Q: A tyrosine lies near a pair of phenylalanines in the site of interest on a phage tail assembly protein from Desulfovibrionaceae.

The target sequence is: MPQTKEIKSGIPQDDNVFTLSAPYTTPAGEELKEVRPKTRFTVRDMREVNRLTDRPEDYEIAGVAIMCGLPVEDLLDMDARDYMPLRDRFFDLVGAPKVVS

The starting minibinder is: SEEEEEALAEALEIVKPVIQFMLWLANYMVEQIKAAGSKKDKKKAVKAAKDYLENLFNDAVEELGEEEAEPLKQLEEQLEQAFDQLEIALNS

Computed backbone of the complex, before any changes:
């Protein structure tokens, strides 16, 4: 397919930028259009997950939040169409195998 | 002594979150392996899980130092052995 996604001119391109499917107004009232996920998930980040929650069932969303540099509340209200690709990127970042069907 | 107990408690606070994260992620990896559609994909997923665990341990050693990361090394080895057994079962 021809490239049709406009890339911001005058700013170096960054493969880590994730553009939301539509602008999203966070619970704090800020407009979010794109996310810049981390390129590494470190031991310090793992400790931060534990500081955000003591419940393993919340480790996924806490990890995604840390990767994105967003509060968990921003992800809780995010459209699943945008959250799921970020979740997939998080598991890729930590090196977990993906389901292949 | 109280000083030694306090130092141990501080070290455990550093290592415990990493252990909990590794165990949580290992369970996720097992579920992904179970969900894969073919033996070939399952074997590929097992290899990826083992490679990830090795990388994770290396990162932990870099961050914590070899002495504090030693309990993680034991966990990493046990998890790799578990994935090896799973790979054997997949080949049977």
């Amino acid at each position: 397919m021809p490239q049709t996604k406009e890339i911001k001119s005058g700013i170096p391109q960054d493969d880590n930028v994730f553009t939301l499917s539509a602008p999203y107004t966070t619970p704090a009232g800020e407009e979010l259009k794109e996310v810049r996920p981390k390129t590494r998930f470190t031991v310090r980040d793992m400790r931060e997950v534990n500081r955000l929650t003591d419940r393993p069932e919340d480790y996924e969303i806490a990890g995604v939040a840390i990767m994105c540099g967003l509060p968990v509340e921003d992800l809780l209200d995010m459209d699943a169409r945008d959250y799921m690709p970020l979740r997939d990127r998080f598991f890729d970042l930590v090196g977990a195998p993906k389901v292949v069907s | 002594s109280e000083e030694e107990e306090e130092a141990l408690a501080e070290a455990l606070e550093i290592v415990k979150p990493v252990i909990q994260f590794m165990l949580w992620l290992a369970n996720y990896m097992v579920e992904q392996i179970k969900a894969a559609g073919s033996k070939k994909d399952k074997k590929k997923a097992v290899k990826a899980a083992k490679d990830y665990l090795e990388n994770l341990f290396n990162d932990a050693v870099e961050e914590l130092g070899e002495e504090e990361a030693e309990p993680l090394k034991q966990l990493e080895e046990q998890l790799e052995q578990a994935f090896d057994q799973l790979e054997i079962a997949l080949n049977s």

How are mutations in this binder judged?

A: Each variant is compared with the parent sequence, the best design up to that point. All structures and binding outcomes are computed predictions, with none measured experimentally.

Q: What does W24I+L25D+Q32L+D59I do?

A: Binder W24 lies against target P56, Y59, E60, F90 and F91, and L25 against target F91 and V94. Q32 touches target V99, while D59 pairs with target R40. The variant ranks far worse and has no reliable placement. Shrinking the aromatic and putting a charge against hydrophobic residues are plausible causes.

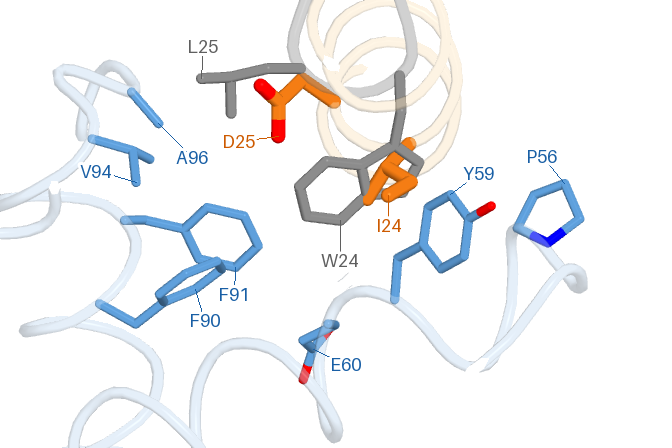
W24I+L25D near target Y59, F90, F91 and V94, with old side chains gray, new ones orange and target residues blue. In every panel, a dashed line is a polar contact in that particular model; the text counts only contacts that most of the models share.

Q: And P17Q+Q20N+W24Y+D41F?

A: Besides W24, this alters P17, against target R47 and N50; Q20, hydrogen-bonded to target N50 and Y59; and D41, grazing target V100. It ranks worse. The modelled complex is too uncertain to show why.

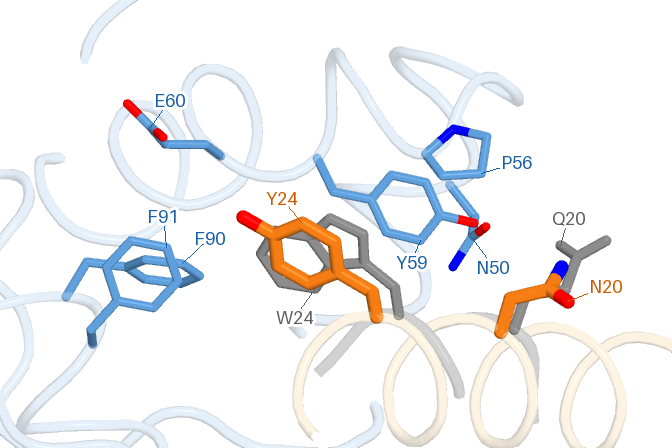
W24Y+Q20N near target N50, Y59, F90 and F91.

Q: What about M29F+A49V+E63R?

A: Binder M29 contacts target P97, which A49 only brushes, and E63 touches target V43 and forms a salt bridge with R44. The calculation disfavors the variant, giving no dependable arrangement. Charge reversal beside target R44 may contribute.

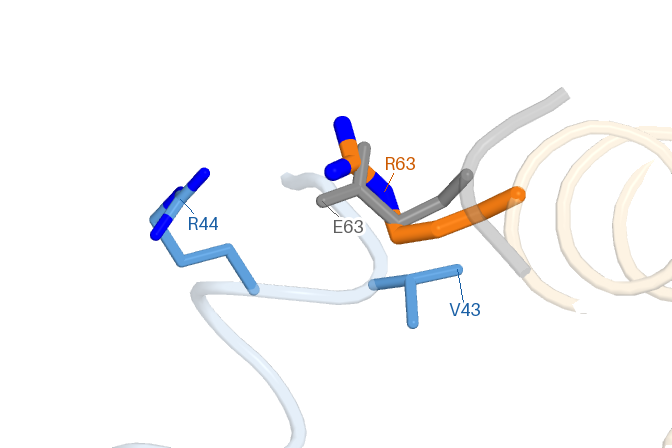
E63R beside target V43 and R44.

Q: How does P17A fare alone?

A: The proline, in the binder's first helix, rests on target R47 and N50. The variant ranks better and becomes the parent sequence. Alanine keeps those contacts, and binder E13 now reaches target R47 and R51, although Y52 loses its hydrogen bond to the target V94 backbone. Removing proline probably allows a more regular helix.

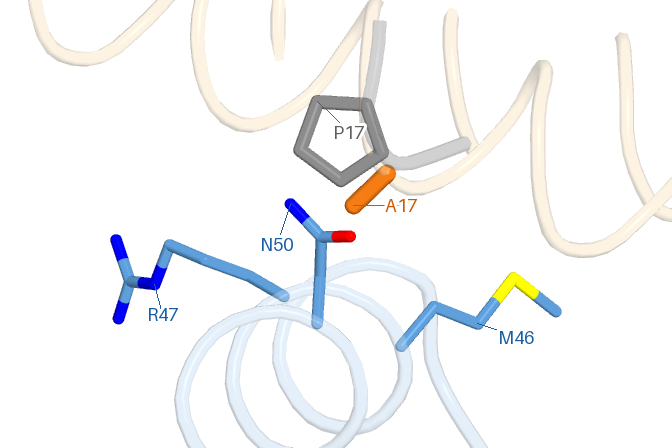
P17A near target M46, R47 and N50.

Q: What happens with F21W?

A: Binder F21 sits among target F41, M46, V49, F90 and V94. The mutation is predicted to be tolerated, without improving on the parent sequence. Tryptophan gives up target V94 but reaches Y59 and hydrogen-bonds to N50, so gains and losses may cancel.

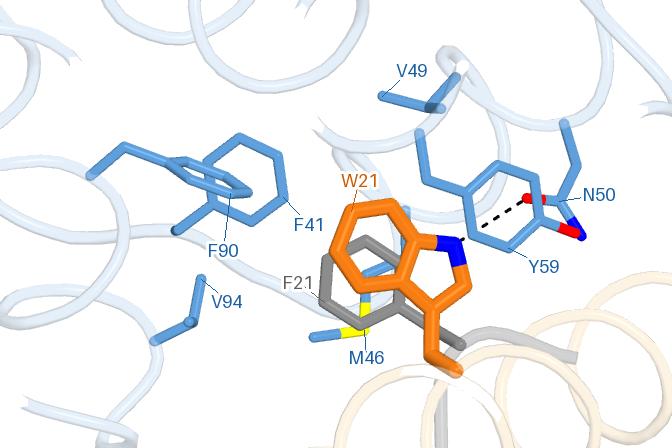
F21W among target F41, M46, N50, Y59 and F90.

Q: And Q20N+Y52A?

A: Q20 now touches and hydrogen-bonds to target Y59, while Y52, in the second helix, covers target V94 and G95. This is a better predicted binder, and both mutations are kept. N20 hydrogen-bonds to target N50 while still touching Y59, and A52 retains only target G95. The shorter amide may fit better, or removing tyrosine may let the helices settle; the effects are not separated.

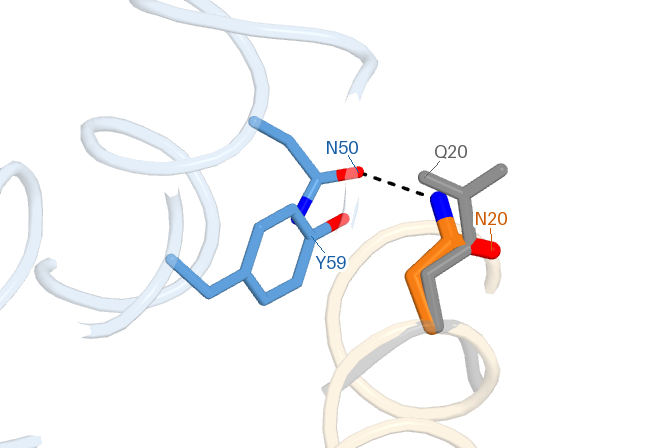
Q20N beside target N50 and Y59.

Q: What comes of E10D+V18L?

A: Binder E10 grazes target R47, and V18 leans on target V43. The pair ranks worse. D10 gains a salt bridge to target R47 and L18 still meets target V43, but binder I14 loses its contact there. Perhaps the larger leucine displaces its neighbor.

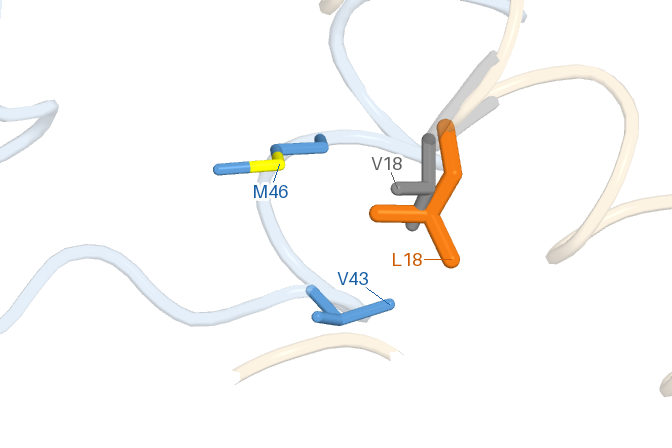
V18L near target V43 and M46.

Q: How about E10R+E13R+F21Y+D41N?

A: E10 and E13 lie by target R47, with E13 also bridging to target R51. F21 fills the hydrophobic pocket, and D41 skims target V99 and S101. This variant is strongly disfavored. Neither arginine holds a contact, and Y21 touches only target M46 and V94, though N41 hydrogen-bonds to the target V100 backbone. Charge repulsion and the cost of burying a hydroxyl are likely contributors.

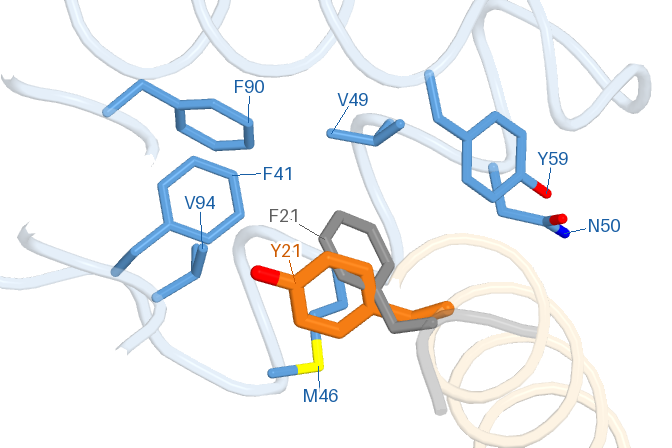
F21Y among target F41, M46, F90 and V94.

Q: What does I14L+K44L change?

A: Binder I14 touches target V43, and K44 has no lasting partner. The ranking is about level, so neither mutation is kept. L14 extends to target R44 and R47, but that wider contact brings no evident benefit.

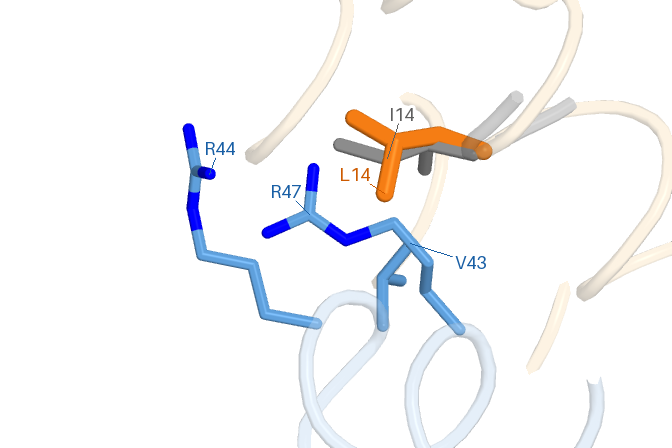
I14L beside target V43, R44 and R47.

Q: And I14L+F21Y+D59G?

A: I14 and, faintly, D59 meet target V43, while F21 occupies its pocket. The combination is predicted to be very damaging. L14 spreads as before, and Y21 stays against target F41, M46, F90 and V94, so contacts alone explain little. A buried hydroxyl or a helix loosened by glycine could be responsible.

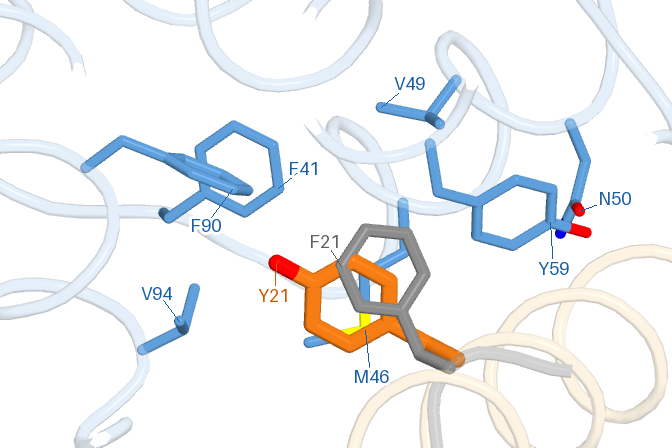
F21Y with target F41, M46, F90 and V94.

Q: What about I14L+K40E?

A: I14 again starts on target V43, and binder K40 has no regular contact. The predicted effect is neutral, leaving the parent sequence in place. L14 adds target R44 and R47, while E40 stays unengaged, which may be why its charge matters little.

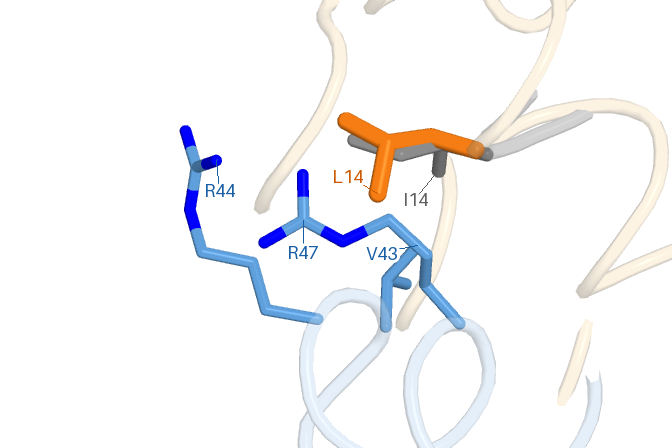
I14L near target V43, R44 and R47.

Q: And K44L by itself?

A: Binder K44 does not engage the target, and the variant ranks about the same. Leucine finds no partner either, and binder A45 loses target V99 at no apparent cost.

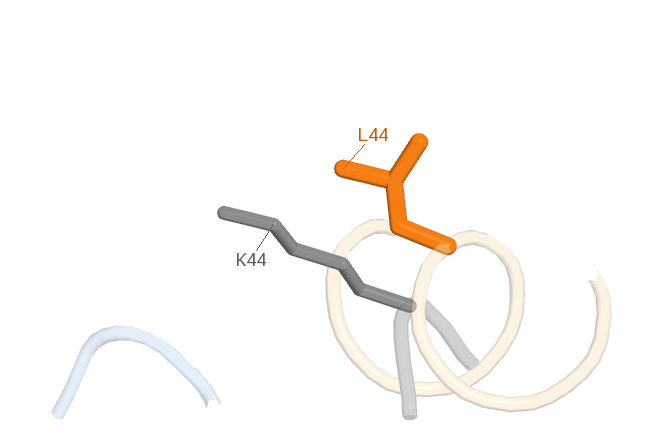
K44L, with no target residue close enough to draw.

Q: How does Y28H+A35S+E63Q compare?

A: Y28 rests on target F91 and A96, A35 brushes target V100, and E63 bridges to target R44. The set is predicted to be tolerated but is not adopted. H28 keeps target F91, and Q63 touches target T42 and V43, hydrogen-bonding to the latter's backbone. That bond may offset the lost salt bridge.

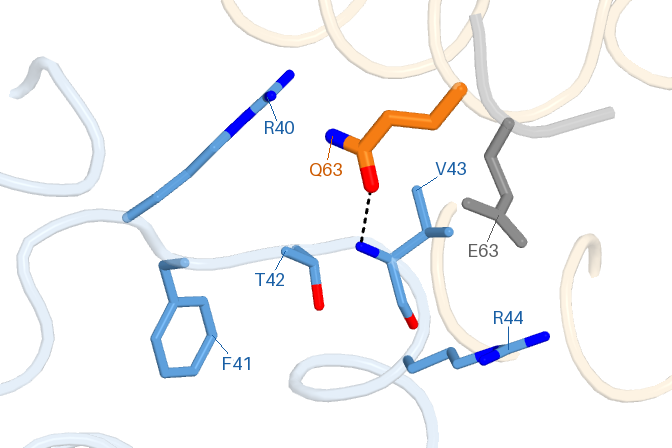
E63Q near target T42, V43 and R44.

Q: What of K43L+K44L?

A: Neither binder lysine has a steady target partner. The ranking is essentially unchanged, and the parent sequence stays. The leucines also make no lasting contact, presumably lying outside the interface.

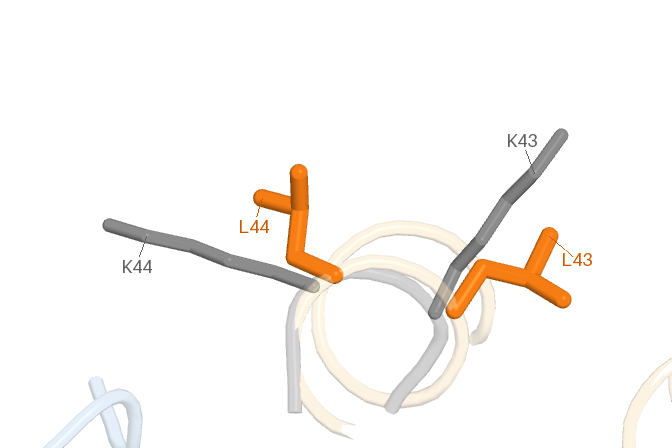
K43L+K44L, with no target residue within drawing range.

Q: And W24F+K44L+A49S?

A: Binder W24 contacts target P56, Y59, E60, F90 and F91; K44 and A49 hold nothing steadily. The calculation favors this variant, making it the parent sequence. F24 keeps those partners except P56, and S49 grazes target P97. Binder F21, L25 and M29 gain target V94, F91 and P97, respectively. A smaller ring may let its neighbors approach, although its effect is not isolated.

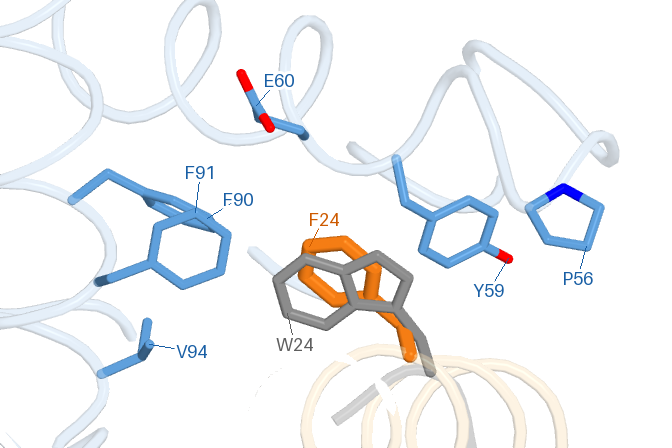
W24F among target P56, Y59, E60, F90 and F91.

Q: What does I14L+A45L+N58E+L90I do?

A: I14 touches target V43 and A45 touches target P97, while binder N58 and third-helix L90 lack steady contacts. The variant is predicted to stabilize the complex, and all four mutations carry forward. L14 spans target V43, R44 and R47, L45 spans target P97, K98 and V99, and the other two remain unengaged. Since I14L brings no gain in earlier variants, leucine covering the target loop is a plausible but unproven explanation.

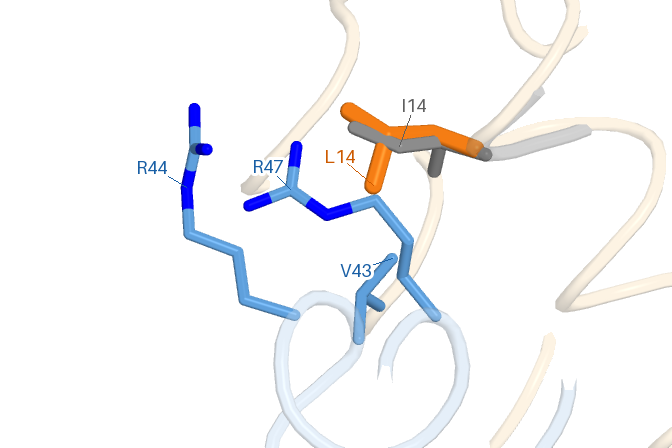
I14L with target V43, R44 and R47.

Q: How about D41S+D59E+E63R?

A: Binder D41 now touches target V99, D59 skims target V43, and E63 pairs with target R44. This is a poorer predicted binder. S41 loses its contact, E59 remains marginal, and R63 keeps only target V43. As before, facing an arginine with another positive charge probably hurts.

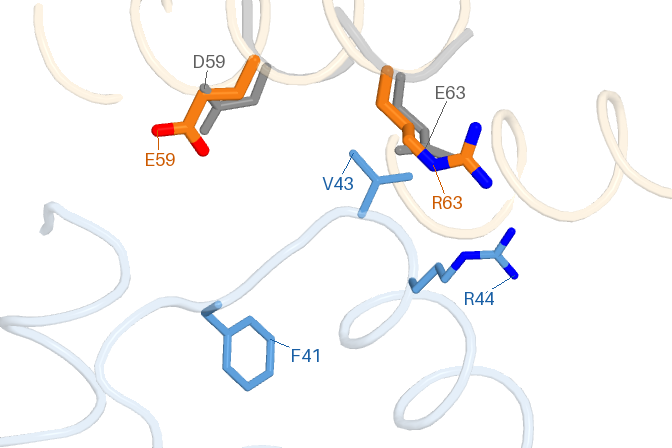
E63R+D59E near target F41, V43 and R44.

Q: And F24V+Y28L+L45A+E63D?

A: F24 lies on the target's aromatic patch, Y28 on target F91 and A96, L45 along the target loop, and E63 on target V43 and R44. The variant ranks far worse. V24 reaches only target P56 and Y59, L28 and A45 scarcely make contact, and D63 shifts its salt bridge to target R40. The smaller side chains likely leave too much hydrophobic surface uncovered.

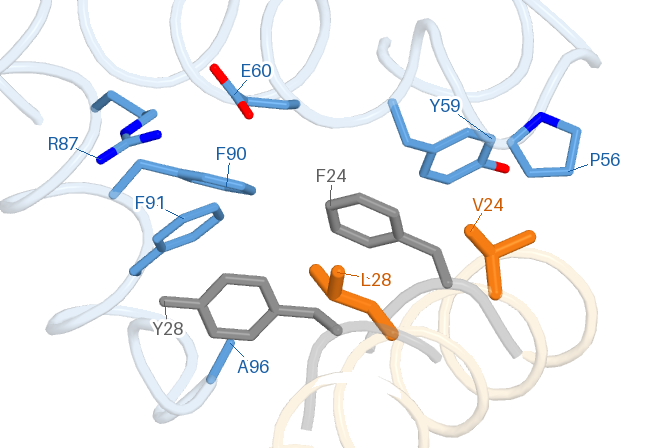
F24V+Y28L near target P56, Y59, F90, F91 and A96.

Q: What happens with L14R+F24W+L45Q+E63F?

A: L14 covers target V43, R44 and R47, and binder F24, L45 and E63 start as just described. The set is predicted to destabilize the complex greatly. R14 keeps only target R47, Q45 hardly reaches the loop, and the salt bridges from binder positions 13 and 63 disappear. W24 recovers its original contacts, including a hydrogen bond to the target P56 backbone, so the other mutations seem likelier causes.

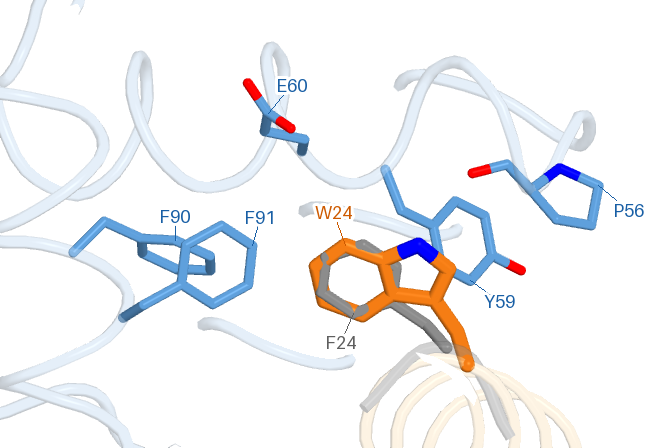
F24W among target P56, Y59, E60, F90 and F91.

Q: Which design ranks highest overall?

A: The one carrying I14L+P17A+Q20N+W24F+K44L+A45L+A49S+Y52A+N58E+L90I. It ranks far better than the start, and its interface is confidently predicted.

Its sequence is: SEEEEEALAEALELVKAVINFMLFLANYMVEQIKAAGSKKDKKLLVKASKDALENLFEDAVEELGEEEAEPLKQLEEQLEQAFDQLEIAINS

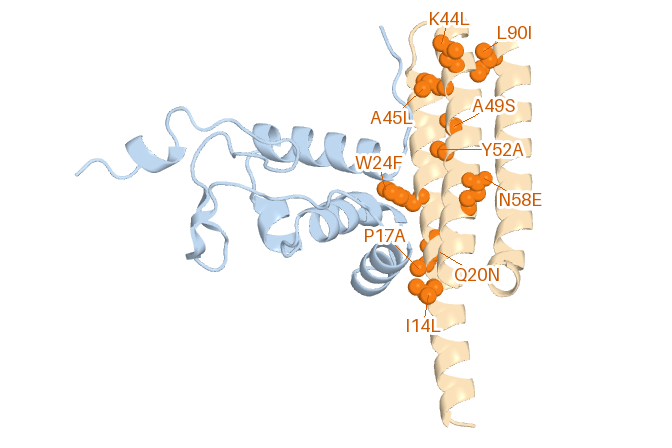
The whole final complex, with the target pale blue, the binder pale orange and side chains that differ from the start as orange spheres.

Q: What does this target want from a binder?

A: The predictions favor an aromatic center: binder F21 against target F41, M46, F90 and V94, and F24 against target Y59, E60, F90 and F91. Tryptophan also fits at either position. Nearby, they favor alanine over proline at binder position 17, the only gain traced to a single mutation, and an amide at 20 facing target N50 and Y59.

Around that center, the favored design covers the target loop from A96 to V99 with binder L25, Y28, M29 and L45, and target V43 with binder L14 and V18. Glutamates at binder positions 10, 13 and 63 complement target R44, R47 and R51, though glutamine appears tolerated at 63.

The calculation disfavors variants with arginine facing that basic patch, tyrosine at binder position 21, or a smaller aliphatic residue at 24. Those warnings all come from combined mutations, so each individual cost remains an inference.